The target is a DUF4373 domain-containing protein from Bacteroides fragilis, or possibly one domain of it. Its site is mostly helical, with acidic side chains alongside a nonpolar patch, and the binder is a nanobody.

Target sequence: MAIPYGGINYFPVGVNFMEENAMEVIEAKYGIKSPAIVLKLLCKIYKEGYFIRWDEEQCLIFANKAGREVQAAEVQGIIEILFIKGILDRDSYLENGILTSANIQKVWVEATKRRKRAVGTPLPDGENGKGKQKTGQCIHTTGN

Starting nanobody: EVQLVESGGGLVQAGGSLRLSCVASGISIENSRVAWYRQPPGNERDWVATIWLSSSKAADSVKGRFTVSRDNAKNTLYLQMNSLEPEDTATYYCWDSSRNIWGQGTLVTVSS

The predicted pose of the binder on its target:
Amino acid sequence: MAIPYGGINYFPVGVNFMEENAMEVIEAKYGIKSPAIVLKLLCKIYKEGYFIRWDEEQCLIFANKAGREVQAAEVQGIIEILFIKGILDRDSYLENGILTSANIQKVWVEATKRRKRAVGTPLPDGENGKGKQKTGQCIHTTGN
Amino acid sequence: EVQLVESGGGLVQAGGSLRLSCVASGISIENSRVAWYRQPPGNERDWVATIWLSSSKAADSVKGRFTVSRDNAKNTLYLQMNSLEPEDTATYYCWDSSRNIWGQGTLVTVSS
């Protein structure tokens, strides 16, 4: 018996993603490395499911693994823009310390619809799939 | 020593205002997700408001009445509480999520 993995191996990226306002602002501020940072962050989220827990320590670890010229402060600034532009869900982070979005959850649900649901990876609890800090195991949806 | 210290609690009449402060020492809160929680007598801690960089949000129960803010030069988190109601009576705690540390709490009592 194999325990199903909660993540997915592929996710769609629209052909205009790098030309969206959020990505243009990010690249203008952080340079040519920033699309790679965004892609690495999305890969991290989808590899683990449809959300990741995120804090200052996780940001430092991520930046170290992303490349020798990637600093934690740059990753934080990029995420801040992703929240402001609605690419990542700001409320999920403020309330529950997780990085996710409605689009990420939609992609994950579609990609996993024909598999048995992974043990320990709950279905999104609405549009955003947020968990509550209090129980540590529940995903709570906060509406937009 | 690493610590968070709340102050500004007290007794206030319904409809009144208070401003709580949480001074961090031994750590910087500038890049942390930092929050206010409250614990009403005999109840669990409830989330009140969170700030991270330029983003903030308050719980629906206090939305429009409470505002969280931060002064990075003073390494201090604030909670401005307006239009206080008796149901806001609680011990208020600040929390730094990056280090998972809490302050000692400051008691707010709202009388009718």
């Amino acid at each position: 018996m194999a325990i199903p993995y909660g993540g997915i191996n592929y996710f769609p990226v629209g052909v205009n993603f790098m030309e969206e306002n959020a990505m243009e602002v990010i690249e203008a501020k952080y340079g040519i490395k920033s699309p790679a940072i965004v892609l690495k962050l999305l890969c991290k989220i989808y590899k683990e499911g449809y959300f990741i827990r995120w804090d200052e320590e996780q940001c430092l670890i991520f930046a170290n693994k992303a490349g020798r010229e990637v600093q934690a402060a740059e990753v934080q600034g990029i995420i801040e823009i992703l929240f402001i532009k609605g690419i990542l869900d700001r409320d999920s982070y403020l309330e529950n310390g997780i990085l996710t979005s409605a689009n990420i959850q939609k992609v994950w649900v579609e990609a996993t619809k024909r598999r048995k649901r992974a043990v320990g990876t709950p279905l999104p609890d609405g549009e955003n799939g947020k968990g509550k800090q209090k129980t540590g195991q529940c995903i709570h949806t906060t509406g937009n | 020593e690493v610590q968070l210290v709340e102050s500004g609690g007290g007794l206030v009449q319904a409809g009144g205002s208070l401003r709580l402060s949480c001074v961090a020492s031994g750590i910087s809160i500038e890049n942390s997700r930092v929050a206010w929680y409250r614990q009403p007598p005999g109840n669990e801690r409830d989330w009140v408001a969170t700030i991270w960089l330029s983003s903030s949000k308050a719980a629906d129960s206090v939305k429009g009445r409470f505002t969280v803010s931060r002064d990075n030069a003073k390494n201090t988190l604030y909670l401005q509480m307006n239009s206080l109601e008796p149901e806001d009576t609680a011990t208020y705690y600040c929390w730094d999520s990056s280090r998972n540390i809490w302050g000692q709490g400051t008691l707010v009592t709202v009388s009718s």

Numbering runs sequentially along each chain and follows no antibody scheme. All structures and binding changes here are computed predictions, not measurements. Each mutant is made from the parent, the best design so far.

Problem: In CDR1, binder N31 rests against target Q76 and hydrogen-bonds to it. How should N31F rank against the parent?

Solution: Below it in predicted binding. The phenylalanine only grazes target Q76, and the pose shifts. Binder R33 trades packing on target L94 for a hydrogen bond to the E95 backbone, and binder S98 meets target D55. These gains apparently do not cover the losses.

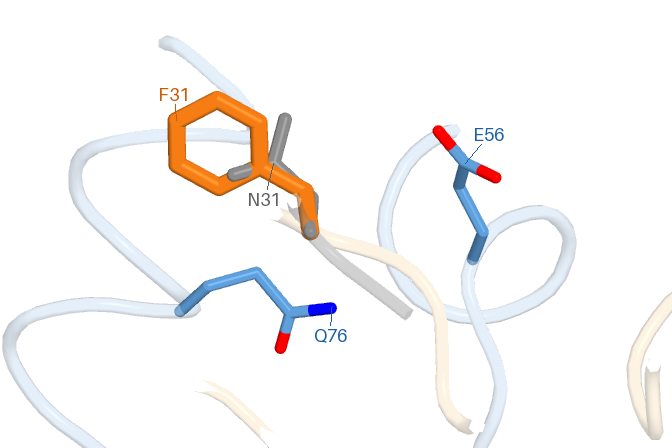
N31F beside target E56 and Q76, with the old side chain gray, the new one orange and target residues blue. Dashes in these pictures mark polar contacts in a single prediction; some don't hold up in repeat predictions, and the text doesn't count them.

Problem: Binder S32 hydrogen-bonds to target E56, while binder T50, in CDR2, touches target L94 and bonds to its backbone. Does S32N+T50P improve, impair or maintain binding?

Solution: It is predicted to impair binding severely, and no reliable pose emerges. Proline lacks threonine's hydroxyl and may distort the strand, but either swap could be responsible.

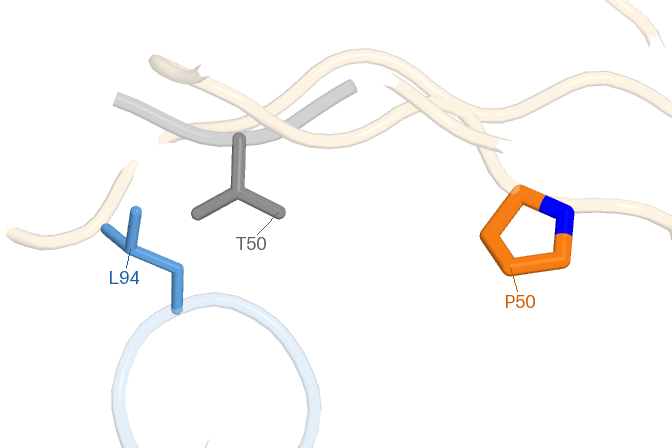
T50P near target L94, with the mutant laid onto the parent's pose.

Problem: Binder W52, in CDR2, lies across target Q76, I79, E80, F83 and Y93. Does W52R make the binder stick better?

Solution: No, predicted binding is far worse, with no dependable placement. A flexible, charged arginine is probably a poor substitute for a broad ring on this largely nonpolar patch.

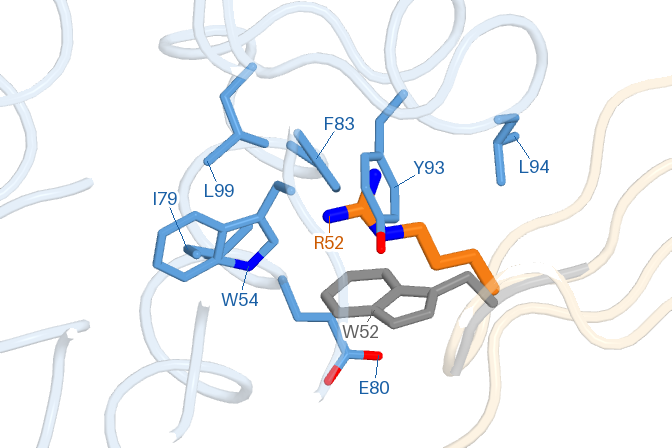
W52R overlaid on the parent's pose, among target W54, I79, E80, F83, Y93, L94 and L99.

Problem: Binder L53, in CDR2, leans on target Q76 and E80, and binder S98, in CDR3, just brushes target E56. Is binding worse or better with L53M+S98D?

Solution: Better, as modelled, and this mutant becomes the parent. Methionine keeps leucine's partners. Aspartate sits against target D55 and E56 and bonds to the E56 backbone, despite the like charge nearby. Binder N31 and S32 lose their hydrogen bonds to the target. The new backbone bond may help, as may methionine's flexibility, but this mutant cannot separate them.

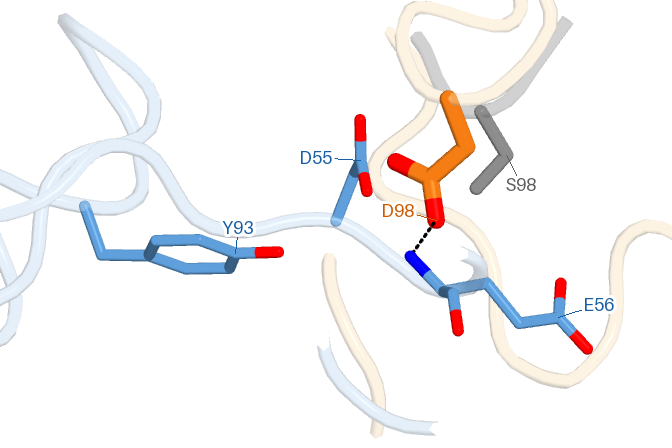
S98D with target D55, E56 and Y93.

Problem: Binder N31 now only skims target E56 and Q76, while binder R99, in CDR3, forms a salt bridge with target E56. What does N31F+R99H do to binding?

Solution: It enhances predicted binding, and both swaps carry forward. The ring nestles against target E56, A73 and Q76, while histidine gives up the salt bridge. Binder S32 regains its bond to target E56, though binder W47 loses contact with target E95 and binder T50 loses its hydrogen bond. N31F alone hurt earlier, so its value may depend on context: here the asparagine has no bond left to lose. R99H may also contribute.

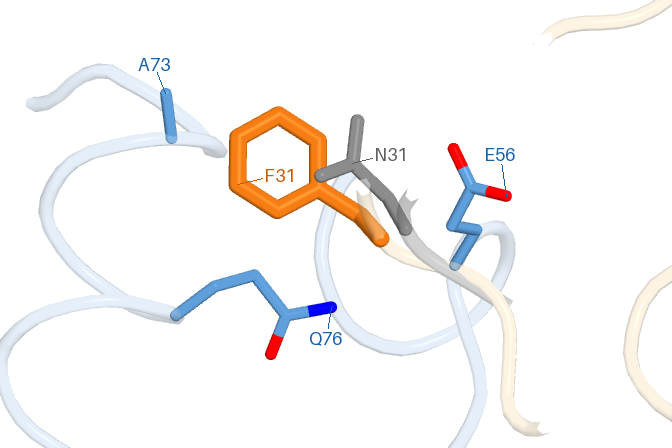
N31F with target E56, A73 and Q76.

Problem: Binder S28, in CDR1, has only a glancing contact with target E56. Where should S28R rank relative to the parent?

Solution: Lower in predicted binding. Arginine hardly reaches target E56 either, and the contacts do not explain the drop.

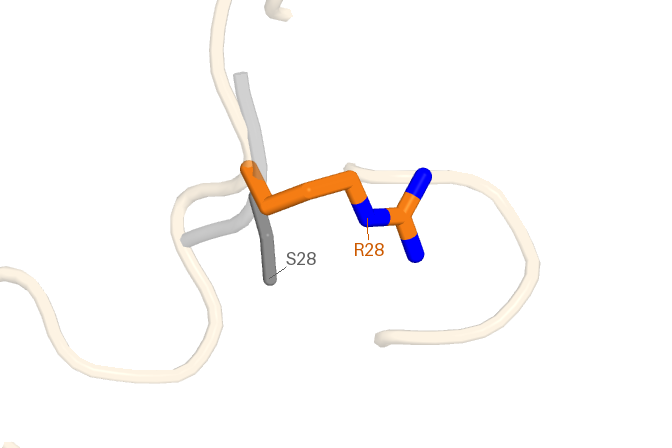
S28R, with no target residue close enough to draw.

Problem: Binder W52 still covers the patch around target I79, F83 and Y93. Would you expect W52N to improve, impair or maintain binding?

Solution: A large impairment is predicted, and the binder finds no convincing position. Small, polar asparagine presumably cannot replace the ring's nonpolar surface.

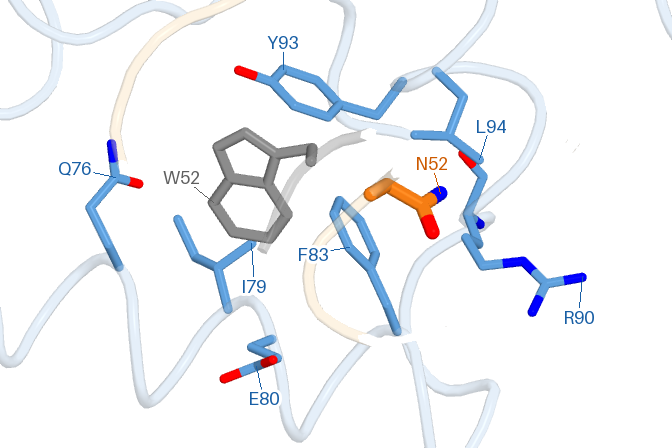
W52N overlaid on the parent's pose, with target Q76, I79, E80, F83, R90, Y93 and L94.

Problem: Binder D98 contacts target D55 and E56 and bonds to the latter's backbone, while binder H99 scarcely meets E56. Does D98Q+H99K tighten binding?

Solution: No, computed binding weakens. Glutamine still touches target E56 but loses the backbone bond and the D55 contact, and lysine finds no lasting partner. The pose shifts, and binder R33 leaves target G97. Local fit seems to matter more here than relieving charge repulsion.

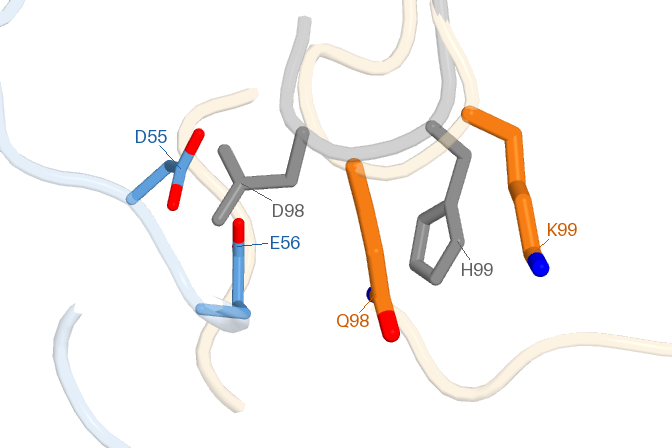
D98Q+H99K with target D55 and E56.

Problem: Binder F31 lies against target E56, A73 and Q76. Is binding worse or better with F31G?

Solution: Worse, by prediction. Glycine keeps only faint contact with target E56 and Q76, although binder W47 returns to target E95. This single swap suggests that the ring's packing is useful in this parent.

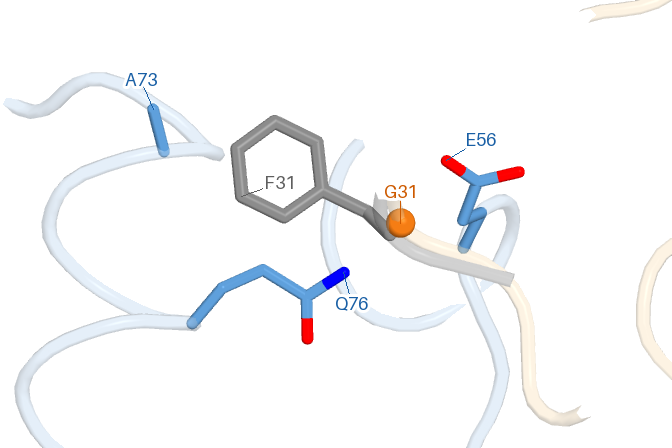
F31G with target E56, A73 and Q76.

Problem: Binder S55, in CDR2, touches target R90 and L94. What effect does S55L have?

Solution: It enhances modelled binding and gives the next parent. Leucine keeps both contacts and also reaches target F83, while the backbone of binder S56 gains a hydrogen bond to target R90. The larger nonpolar side chain probably extends coverage of the patch beside binder W52.

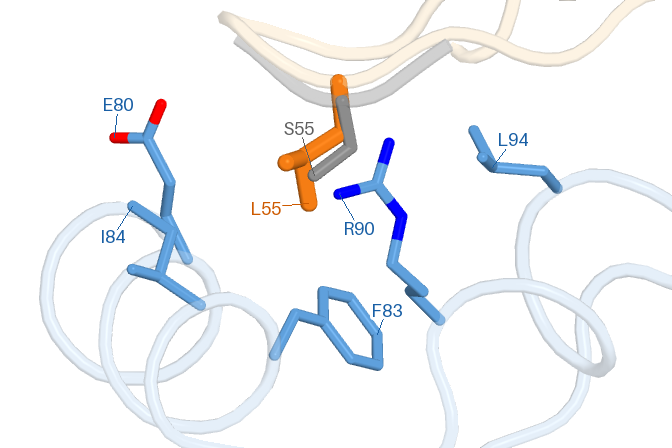
S55L with target E80, F83, I84, R90 and L94.

Problem: Binder S54, in CDR2, bonds to target E80 through both backbone and side chain, and binder D98 sits against target D55 and E56. How should S54N+D98K rank against the parent?

Solution: Far below it in predicted binding, without a trustworthy pose. Asparagine may not fit serine's bonding geometry, and lysine may forfeit aspartate's backbone bond. Their shares of the damage are unknown.

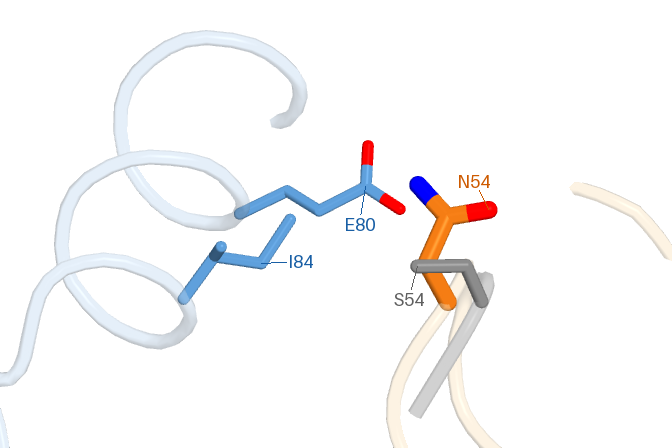
S54N overlaid on the parent's pose, near target E80 and I84.

Problem: Binder W52 spans target Q76, I79, E80, F83 and Y93. Is W52A likely to improve, impair or maintain binding?

Solution: It impairs predicted binding. Alanine retains only target Y93, and binder S32 and S56 lose their hydrogen bonds. Binder M53, however, now reaches target I79 and F83, and binder H99 bonds to target E56. Methionine partly filling the vacancy may be why the loss is milder than with arginine or asparagine, though those had different parents.

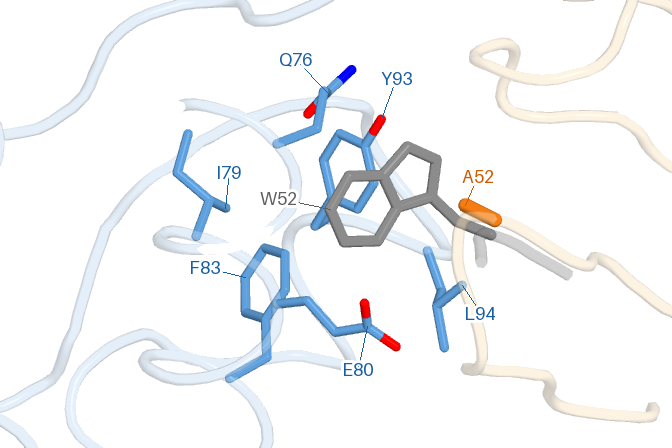
W52A with target Q76, I79, E80, F83, Y93 and L94.

Problem: Binder F31 contacts target E56, A73 and Q76, and binder S54 hydrogen-bonds to target E80. Does F31Y+S54A help the binder stick?

Solution: No, binding is expected to be much worse. The binder adopts a different pose, with tyrosine on target W108 and R117, and alanine on target Y50 and F51, its backbone bonded to target Q105. Removing serine's hydroxyl or adding one to the ring could each disfavor the original arrangement.

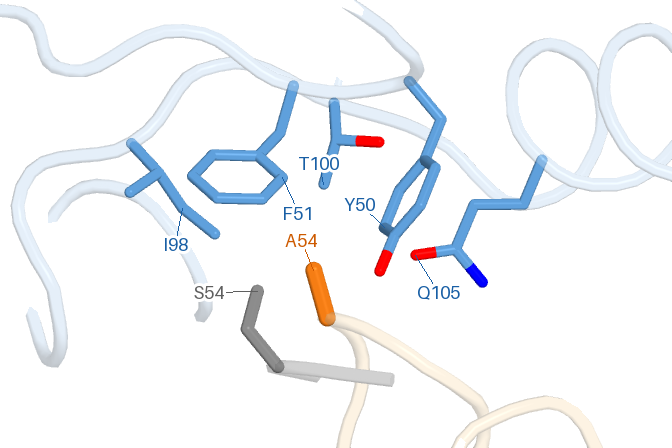
S54A with the parent laid onto the new pose, near target Y50, F51, I98, T100 and Q105.

Problem: In CDR1, binder S32 bonds to target E56, while binder R33 lies along target Y93, L94 and G97 and bonds to the L94 backbone. Is binding worse or better with S32N+R33T?

Solution: Far worse in the prediction, which leaves the pose uncertain. Threonine is probably too short to replace arginine, but S32N, never tested alone, may also be at fault.

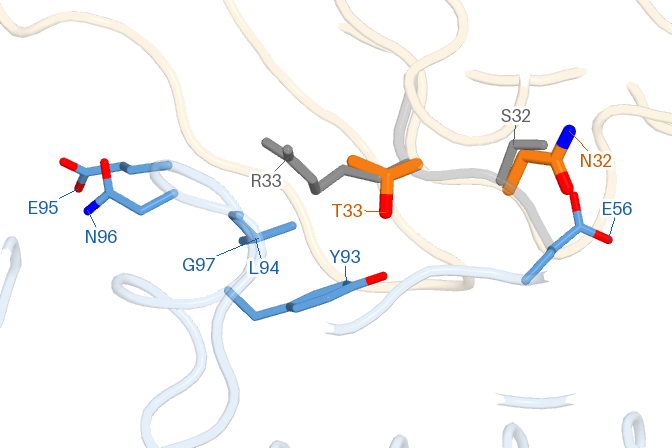
S32N+R33T overlaid on the parent's pose, with target E56, Y93, L94, E95, N96 and G97.

Problem: Binder M53 rests on target Q76 and E80. What does M53L, restoring the starting residue, do to binding?

Solution: It sharply impairs computed binding. The pose shifts, putting leucine against target Y50 and Q105. Binder F31 leaves target A73 and Q76, and binder S32 loses its bond to target E56. Leucine fitted the original site at the start, so its branched shape may be troublesome only alongside the other swaps now present.

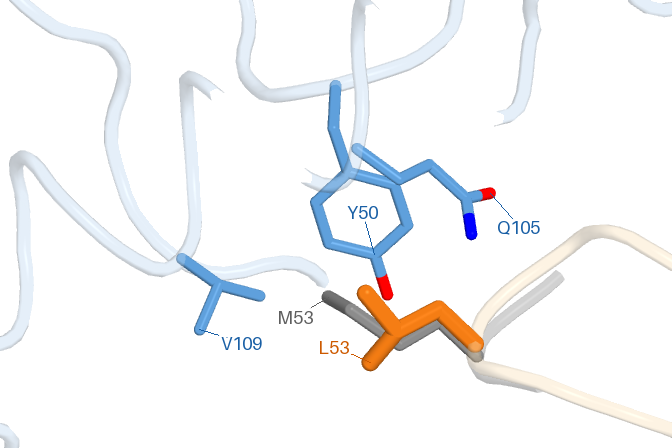
M53L with the parent laid onto the new pose, near target Y50, Q105 and V109.

Problem: Binder R33 contacts target Y93, L94 and G97, and binder W52 covers the adjoining nonpolar patch. Where does R33K+W52H rank against the parent?

Solution: Far lower in predicted binding, with no well-defined placement. Lysine keeps the charge and histidine keeps a ring, but both are smaller than what they replace. Shape and reach probably matter at one or both positions.

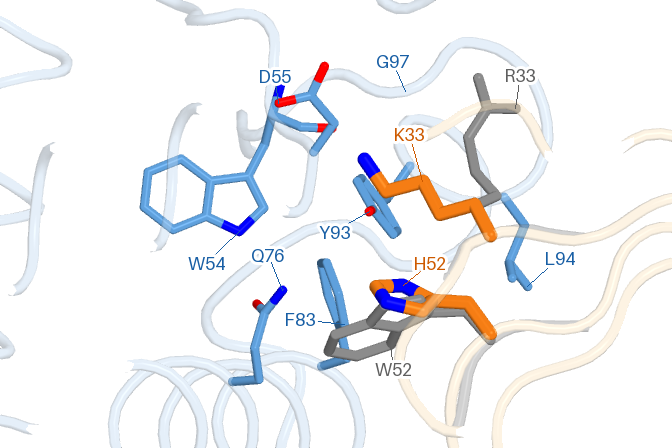
R33K+W52H overlaid on the parent's pose, with target W54, D55, Q76, F83, Y93, L94 and G97.

The best design overall is N31F+L53M+S55L+S98D+R99H. It is predicted to bind far better than the start, with a confidently modelled interface.

Final nanobody: EVQLVESGGGLVQAGGSLRLSCVASGISIEFSRVAWYRQPPGNERDWVATIWMSLSKAADSVKGRFTVSRDNAKNTLYLQMNSLEPEDTATYYCWDSDHNIWGQGTLVTVSS

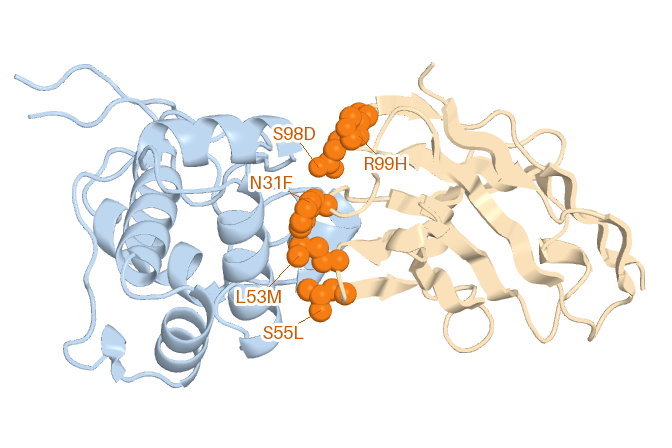
The final complex, with the target pale blue, the binder pale orange and side chains that differ from the start as orange spheres.

The predictions favor a binder built around CDR2. Tryptophan at 52 covers target I79, F83 and Y93, flanked by a flexible methionine at 53 and a nonpolar leucine at 55. A small hydroxyl side chain at binder 54 bonds to target E80, and binder K57, never varied, forms salt bridges with target D91 and E95. In CDR1, the favored combination is phenylalanine at 31, serine at 32 for target E56, and a long arginine at 33 for the target L94 backbone. In CDR3, aspartate at 98 bonds to the target E56 backbone.

The predictions argue against smaller or charged replacements for binder W52, removing the ring from F31, or restoring leucine at 53 in this design. Swaps at binder 32, 33, 50 and 54 also deserve caution, though they were tried only in pairs. Despite the site's acidic residues, every mutant that adds positive charge fares worse, so the predictions favor close packing and well-placed hydrogen bonds over simple charge matching.